# Nanobody substitutions against a bacterial HIT domain-containing protein

The target is a bacterial HIT domain-containing protein.

Target sequence: MTERREWMPRAEWDALVRGEGCPLCVEVAALESVNTYGHTIADLRLSRLRLASNQSVRGYCVLICSKHVREPYELSGKDRRAFFEEMMQAGQALESVFQSIKMNFEILGNAVPHLHCHIIPRYYGDRAPGLPIHPDEEVVHLTVEEYEQQVASIRSTL

Starting nanobody, numbered sequentially along the chain: QVQLVESGGGLVQAGGSLRLSCAVSGRISSNNFGGWFRQAPGKEREFVATIDSDGTSALYADSVKGRFTISRDTAKNMVFLQMNSLKIEDTALYYCAVLDLPGGNLYGRGPLKLYWGQGTQVTVSS

Folding the sequences together gives this model.
């Protein structure tokens, strides 16, 4: 991408930081397990684990904190430990199911300031040796049956 | 180029109902969140409700929960707010908002764009 991106106006950013209109708050409150963005694998104590709809990186998931906080250090010590343990549990399950050679955990939030972790399996020979991979640079969607199989496999290994 | 046009505002007695509509036109991705905000005179704009791109999941401000219902018609690019049991405190200019997430990047890895309508006035009388 060659064009410079701009931040949203500061007042709108600050509203999202307060949770006002936050789309990830909608995601963690959703009753439906499937939407345009992903498929719920599990609801854990402090997080919802989602299989991303875009599977250009096989096994790409997002772990969304159930509480609206901007940063992990805004959680109580107990909740912060639970969130990080759930992140490790998810990573181990993904490694077991997908046989990745490395796992990348990315806590960003530069567009939506609600704590979430991208969990990105890395495979030998993948497209970004020595670099982070950006799962959204390519788009790969699975069949309904393939999503269901991946969800079931990950869930059974958690 | 994206335009949001609200309609359905007006004067209503306390306890009454109104339905607001927001027509969304222009180039916007199918991956967007619809929303309603309001601003009473002398107050900051406050969140009212938001709804996901499929129209299946919604979040409400505590002050309107149980009285207001957000919905959408994705085929017609419309967002709605059904307001029941209206109170004098609901008097405000109501803005439609759309958060566009092209490329399906809800999780914060792609461009975001927030669009606003010009607002429709709701006045609740005793």
């Amino acid at each position: 991408m060659t064009e410079r991106r701009e931040w949203m106006p500061r007042a709108e950013w600050d509203a999202l930081v307060r949770g006002e209109g936050c789309p990830l708050c909608v995601e963690v409150a959703a009753l439906e397990s499937v939407n345009t963005y992903g498929h719920t694998i599990a609801d854990l104590r402090l997080s919802r684990l989602r299989l991303a709809s875009n599977q250009s990186v096989r096994g790409y998931c997002v772990l969304i904190c159930s509480k609206h906080v901007r940063e992990p250090y805004e959680l109580s010590g107990k909740d912060r430990r639970a969130f990080f343990e759930e992140m490790m549990q998810a990573g181990q399950a993904l490694e077991s199911v997908f046989q990745s050679i490395k796992m990348n955990f990315e806590i960003l939030g530069n567009a939506v300031p609600h704590l979430h972790c991208h969990i990105i399996p890395r495979y030998y020979g993948d497209r970004a040796p020595g670099l982070p991979i950006h799962p959204d640079e390519e788009v790969v969607h699975l069949t309904v049956e393939e999503y269901e199989q991946q969800v079931a496999s990950i869930r059974s290994t958690l | 180029q994206v335009q949001l046009v609200e309609s359905g505002g007006g004067l209503v007695q306390a306890g009454g109902s109104l339905r607001l509509s927001c027509a969304v036109s222009g180039r916007i991705s199918s991956n967007n969140f619809g929303g309603w905000f309001r601003q009473a005179p002398g107050k900051e704009r406050e969140f009212v409700a938001t709804i996901d791109s499929d129209g299946t999941s919604a979040l409400y401000a505590d002050s309107v929960k149980g009285r207001f219902t957000i919905s959408r018609d994705t085929a017609k690019n419309m967002v709605f707010l059904q307001m029941n049991s209206l109170k004098i405190e609901d008097t405000a200019l109501y803005y439609c908002a759309v958060l566009d997430l092209p490329g399906g990047n809800l999780y914060g890895r792609g461009p975001l764009k927030l669009y606003w309508g010009q607002g429709t006035q709701v006045t609740v009388s005793s």

All structures and binding outcomes here come from a structure prediction model, and none is measured.

## L106A and G108N

In the binder's CDR3, Leu106 packs against target Pro23, Leu24, Glu27 and Tyr37, while Gly108 grazes Ala111 and His116. The mutant scores far below the starting design and has no reliable pose. Alanine probably leaves a hydrophobic patch unfilled, and asparagine may crowd a tight turn, but the effects cannot be separated.

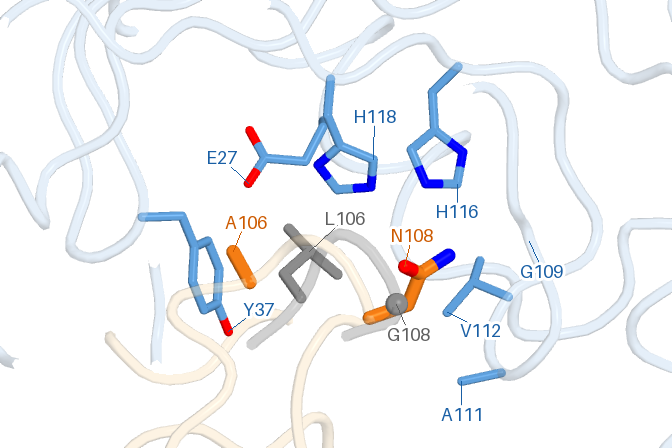
L106A and G108N near target Glu27, Tyr37, Ala111 and His116, with old side chains gray, new ones orange and target residues blue. The close-ups each come from a single predicted structure, whose polar contacts are dashed; the text follows the consensus of the predictions, so the two can differ.

## T50Y and Y107F

Binder Thr50, in CDR2, rests on target Gly21. Tyr107, in CDR3, packs against target Leu24, Tyr37, Val62 and Ile64 and hydrogen-bonds to Glu27, while its backbone bonds to His116 and His118. This mutant also underperforms badly in silico, and the model cannot place it confidently. A ring at 50 may not fit against the target's backbone, or the lost hydroxyl at 107 may matter.

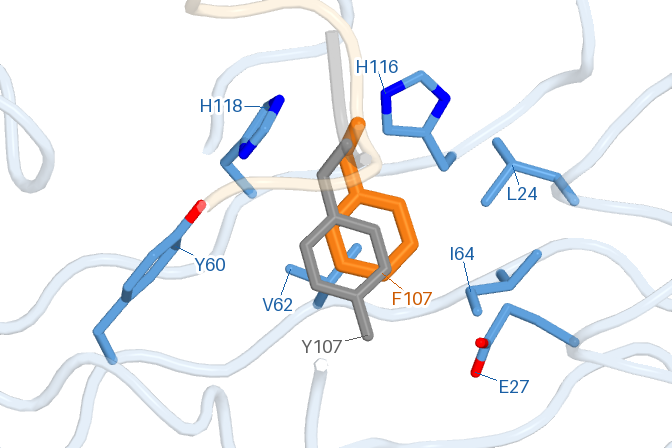
Y107F among target Leu24, Glu27, Val62, Ile64, His116 and His118.

## N31D, D52N and N105S

Binder Asn31, in CDR1, lies against target Tyr37, Asp52 brushes Val26, and Asn105 hydrogen-bonds to Asp136. By the model, the mutant is more likely to bind, and it becomes the working design. Asp31 keeps the Tyr37 contact, Asn52 lies near Val26 and Glu27, and Ser105 has no stable partner. Removing a negative charge beside target Glu27 is a plausible benefit, though it is not isolated.

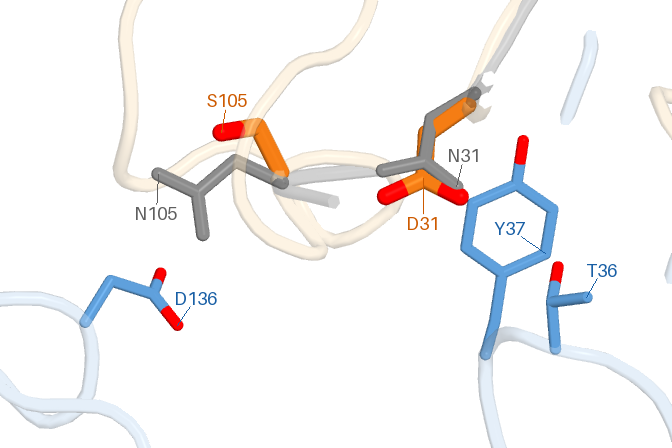
N31D and N105S with target Thr36, Tyr37 and Asp136.

## L59Y and G103F

Binder Leu59, in CDR2, skims target Gly19, Cys22, Cys25 and Val26, and Gly103, in CDR3, grazes Asp136. The mutant scores far below the working design. Tyr59 packs on Cys25 and Val26, while Phe103 finds no lasting contact. These contacts do not explain the drop, although losing a glycine could strain the loop.

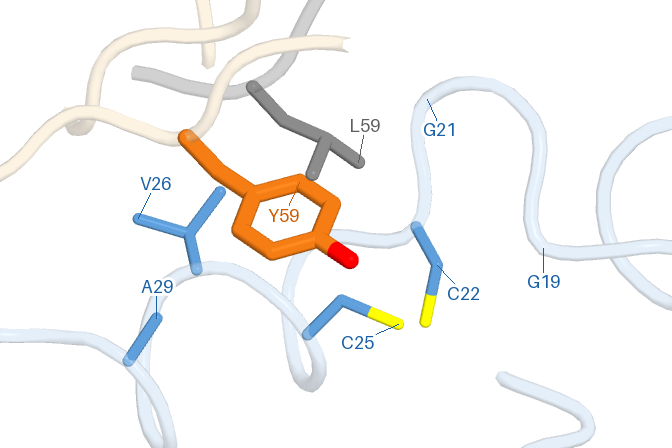
L59Y beside target Gly19, Cys22, Cys25 and Val26.

## S57T and R109K

Binder Ser57, in CDR2, touches target Ala30 and hydrogen-bonds to Glu32. Arg109, in CDR3, forms a salt bridge with target Glu106 and a hydrogen bond with His134. The mutant scores level with the working design and is not kept. Thr57 trades its hydrogen bond for packing on Val26 and Ala29. Lys109 preserves the salt bridge and packs on Leu108, His118, His134 and Pro135, suggesting that either positive side chain can serve.

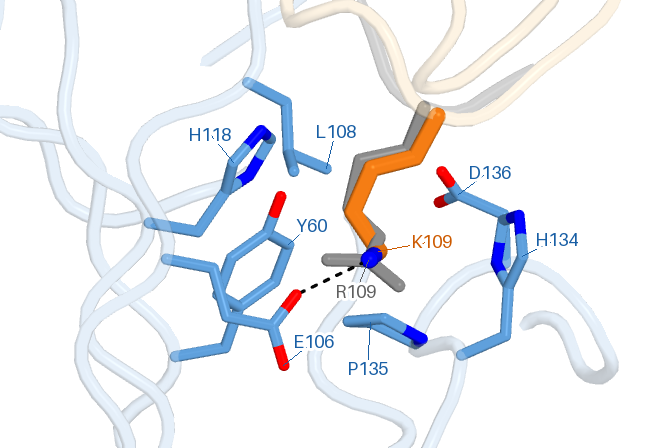
R109K with target Glu106, Leu108, His118, His134 and Pro135.

## T56Y and S57L

Binder Thr56 lies at the edge of target Glu32, next to Ser57 and its contacts with Ala30 and Glu32. The mutant is far less likely to bind, by the model, and yields no dependable pose. Adjacent bulky side chains probably overfill this part of the interface, and leucine cannot replace serine's hydrogen bond.

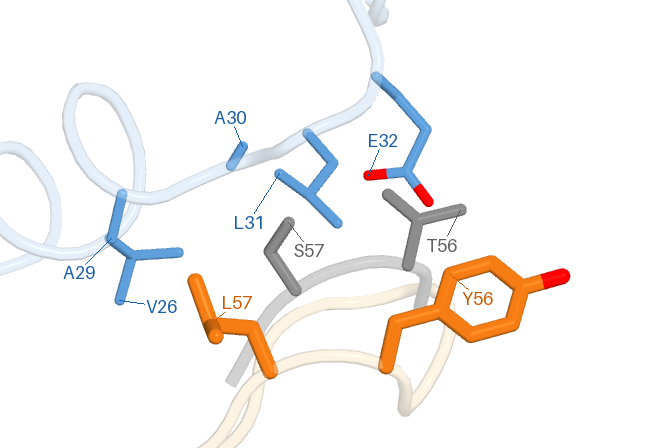
T56Y and S57L beside target Val26, Ala29, Ala30, Leu31 and Glu32.

## N52D, T56S and R109Y

Binder Asn52 lightly touches target Val26 and Glu27, Thr56 grazes Glu32, and Arg109 pairs with Glu106 and bonds to His134. The mutant underperforms the working design in silico. Asp52 and Ser56 make only marginal contacts. Tyr109 packs on Leu108, His118, His134 and Pro135, but offers Glu106 only a neutral hydrogen bond. Losing a positive charge and restoring a negative one probably both suit this acidic surface poorly.

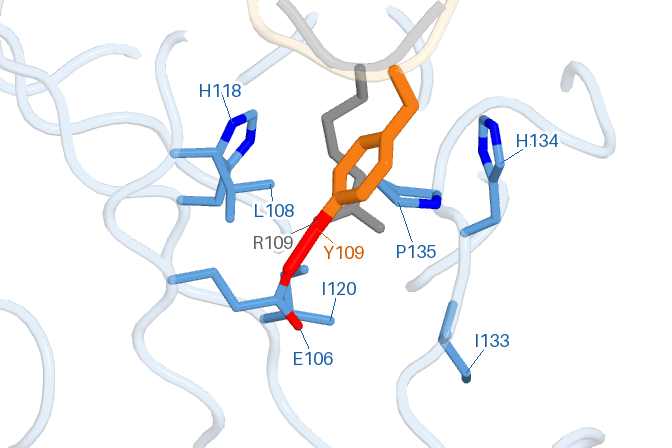
R109Y with target Glu106, Leu108, His118, His134 and Pro135.

## Y107T and R109K

Binder Tyr107 fills the pocket of target Leu24, Tyr37, Val62 and Ile64 and bonds to Arg50, His116 and His118, while Arg109 engages Glu106 and His134. The mutant scores below the working design. The loop shifts: Thr107 meets His118 and Asp136, and Lys109 lies against Asp136 and Glu137, away from Glu106. Since lysine was tolerated earlier, the missing ring at 107 is the likelier cause.

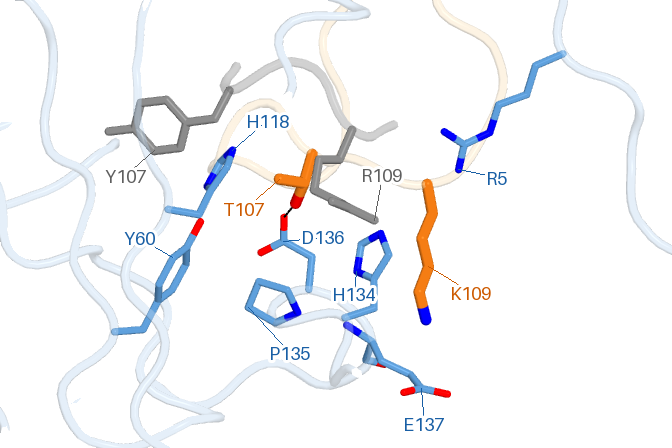
Y107T and R109K, with the old binder laid onto the new pose, near target His118, His134, Asp136 and Glu137.

## D54G and L106I

Binder Asp54, in CDR2, now only brushes target Asn35, and Leu106 covers Pro23, Leu24, Glu27 and Tyr37. The mutant outperforms the working design in silico and replaces it. Gly54 makes no persistent contact. Ile106 holds Pro23, Leu24 and Tyr37, leaving Glu27 to binder Phe33, and binder Asp31 gains a hydrogen bond to Thr36. Better fit at 106 or reduced negative charge in CDR2 could account for the gain.

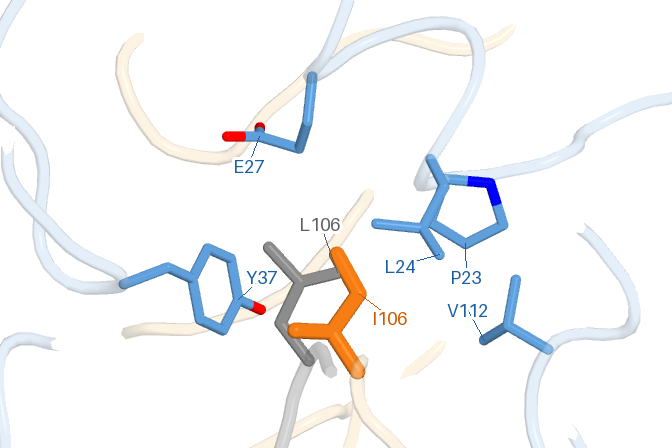
L106I against target Pro23, Leu24, Glu27 and Tyr37.

## G104L and I106L

Binder Gly104 passes close to target Asp136, and Ile106 sits on Pro23, Leu24 and Tyr37. By the model, this mutant is less likely to bind. Leu104 finds no regular partner. Leu106 regains Glu27, while binder Phe33 loses it and binder Tyr107 releases His116. The result fits a preference for isoleucine at 106, but the lost glycine could equally be responsible.

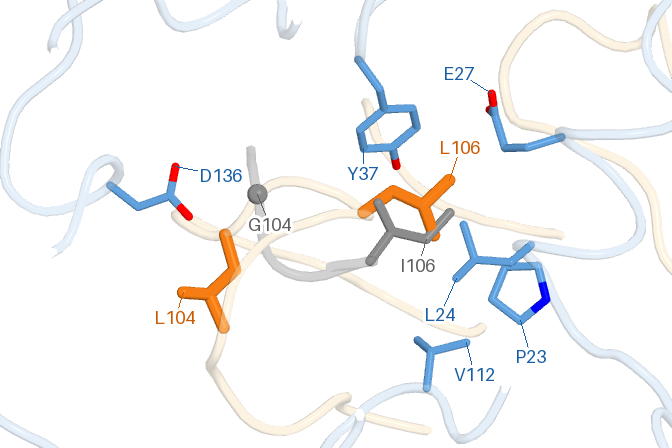
G104L and I106L with target Pro23, Leu24, Glu27, Tyr37 and Asp136.

## L112V and L114W

Late in CDR3, binder Leu112 packs on target Met8 and Ala111, and Leu114 on Glu12. The mutant scores above the working design and is carried forward. Val112 retains only Ala111, whereas Trp114 spans Glu12 and Leu16. The broad indole probably covers more of this target helix, though the substitutions are not tested apart.

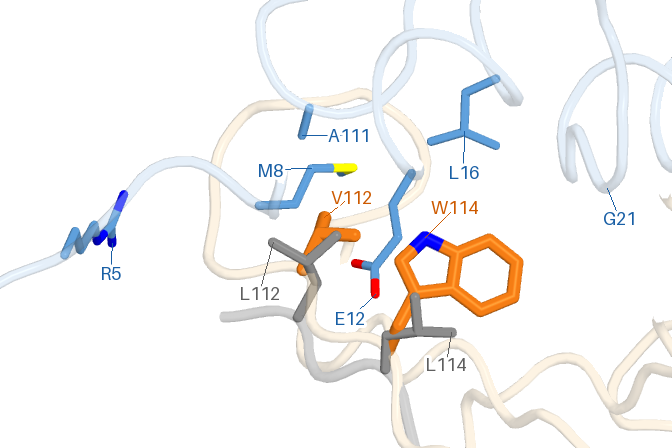
L112V and L114W with target Met8, Glu12, Leu16 and Ala111.

## S53L and S57T

Binder Ser53 skims target Thr36 and Tyr37, while Ser57 contacts Ala30 and Glu32. The mutant performs about the same in silico, so the working design stays. Leu53 makes no consistent contact, and Thr57 again exchanges the Glu32 bond for packing on Val26 and Ala29. Position 57 appears to accept either small hydroxyl residue.

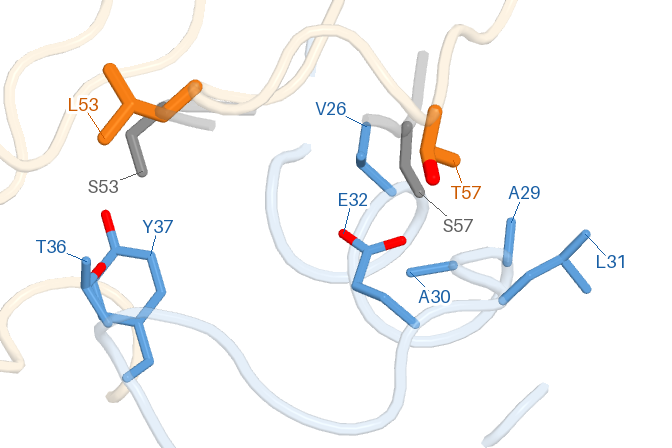
S53L and S57T near target Val26, Ala29, Ala30, Glu32, Thr36 and Tyr37.

## L99Y and V112D

In CDR3, binder Leu99 rests on target Pro23, and Val112 on Ala111. The mutant scores below the working design. Tyr99 adds Met8 and a hydrogen bond to the Ala111 backbone, and Asp112 forms a salt bridge with Arg5. However, binder Ile106 loses Pro23 and Tyr107 loses Leu24, so the peripheral gains seem to come at the cost of central packing.

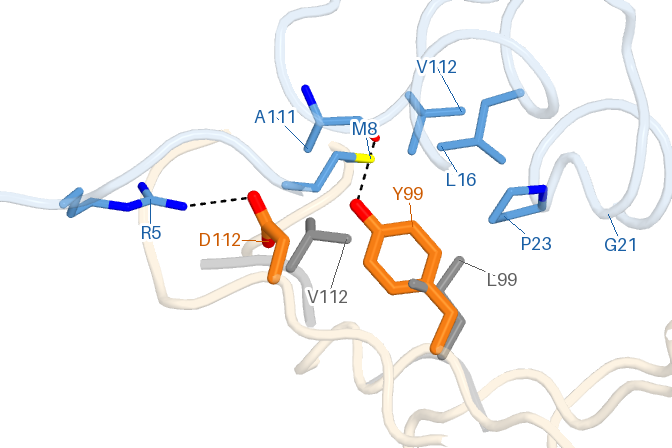
L99Y and V112D with target Arg5, Met8, Pro23 and Ala111.

## Y107E and P111D

Binder Tyr107 packs on target Leu24, Val62 and His116, with hydrogen bonds to the Tyr37 backbone, His116 and His118. Binder Pro111 just reaches Arg5. In silico, the mutant underperforms the working design. Glu107 turns toward target Gly109 and the histidines, leaving Leu24 and Val62, while Asp111 stays marginal. A carboxylate probably substitutes poorly for the ring, and losing proline may loosen the loop.

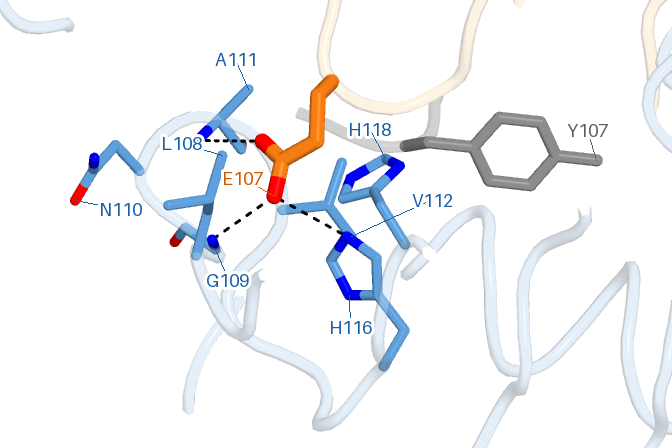
Y107E near target Gly109, His116 and His118.

## D31W, T56I and Y107F

Binder Asp31 bonds to target Thr36 and touches Tyr37, Thr56 bonds to Glu32, and Tyr107 occupies its pocket by Leu24, Val62 and His116. The mutant scores on a par with the working design and is not adopted. Trp31 packs on Thr36 and Tyr37, Ile56 on Glu32, and Phe107 on Leu24, Val62 and Ile64. The ring at 107 thus seems more important than its hydroxyl, which points to T50Y as the likelier problem in the earlier pairing.

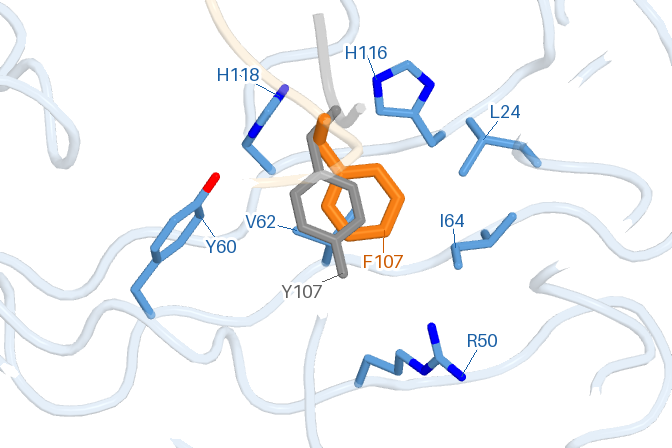
Y107F among target Leu24, Arg50, Val62, Ile64, His116 and His118.

## Final design

The best design carries N31D, D52N, D54G, N105S, L106I, L112V and L114W. It scores far above the starting design, with a confidently predicted interface.

Final sequence: QVQLVESGGGLVQAGGSLRLSCAVSGRISSDNFGGWFRQAPGKEREFVATINSGGTSALYADSVKGRFTISRDTAKNMVFLQMNSLKIEDTALYYCAVLDLPGGSIYGRGPVKWYWGQGTQVTVSS

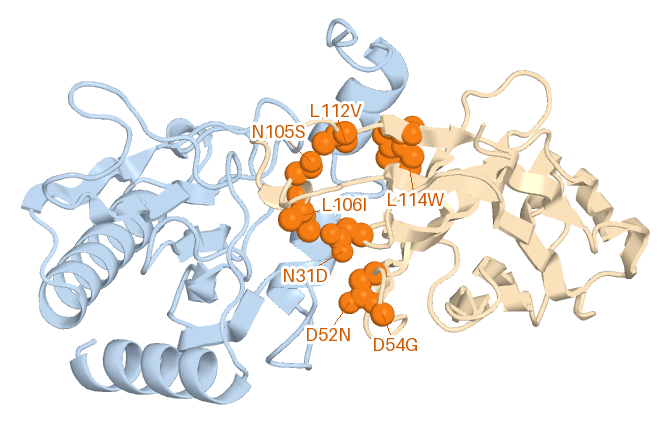
The final complex, with the target pale blue, the binder pale orange and side chains that differ from the start as orange spheres.

## What the target favors

The predictions favor a binder whose CDR3 carries the interface. Position 107 needs an aromatic ring against target Leu24 and Val62, and 109 a positive side chain for target Glu106. Position 106 suits a bulky aliphatic residue, isoleucine in the best design, which joins binder Phe33, Leu99 and Leu101 around target Pro23. Tryptophan at 114, accompanied by valine at 112, covers target Glu12 and Leu16. CDR2 does best with small, uncharged residues facing target Glu27 and Glu32, including asparagine at 52 and serine or threonine at 57.

The predictions disfavor small or acidic residues at 107, loss of charge at 109, and peripheral contacts that displace the central packing. Alanine at 106, tyrosine at 50 or 59, combined bulk at 56 and 57, and replacement of the CDR3 glycines are also best avoided, although each appears only alongside other substitutions.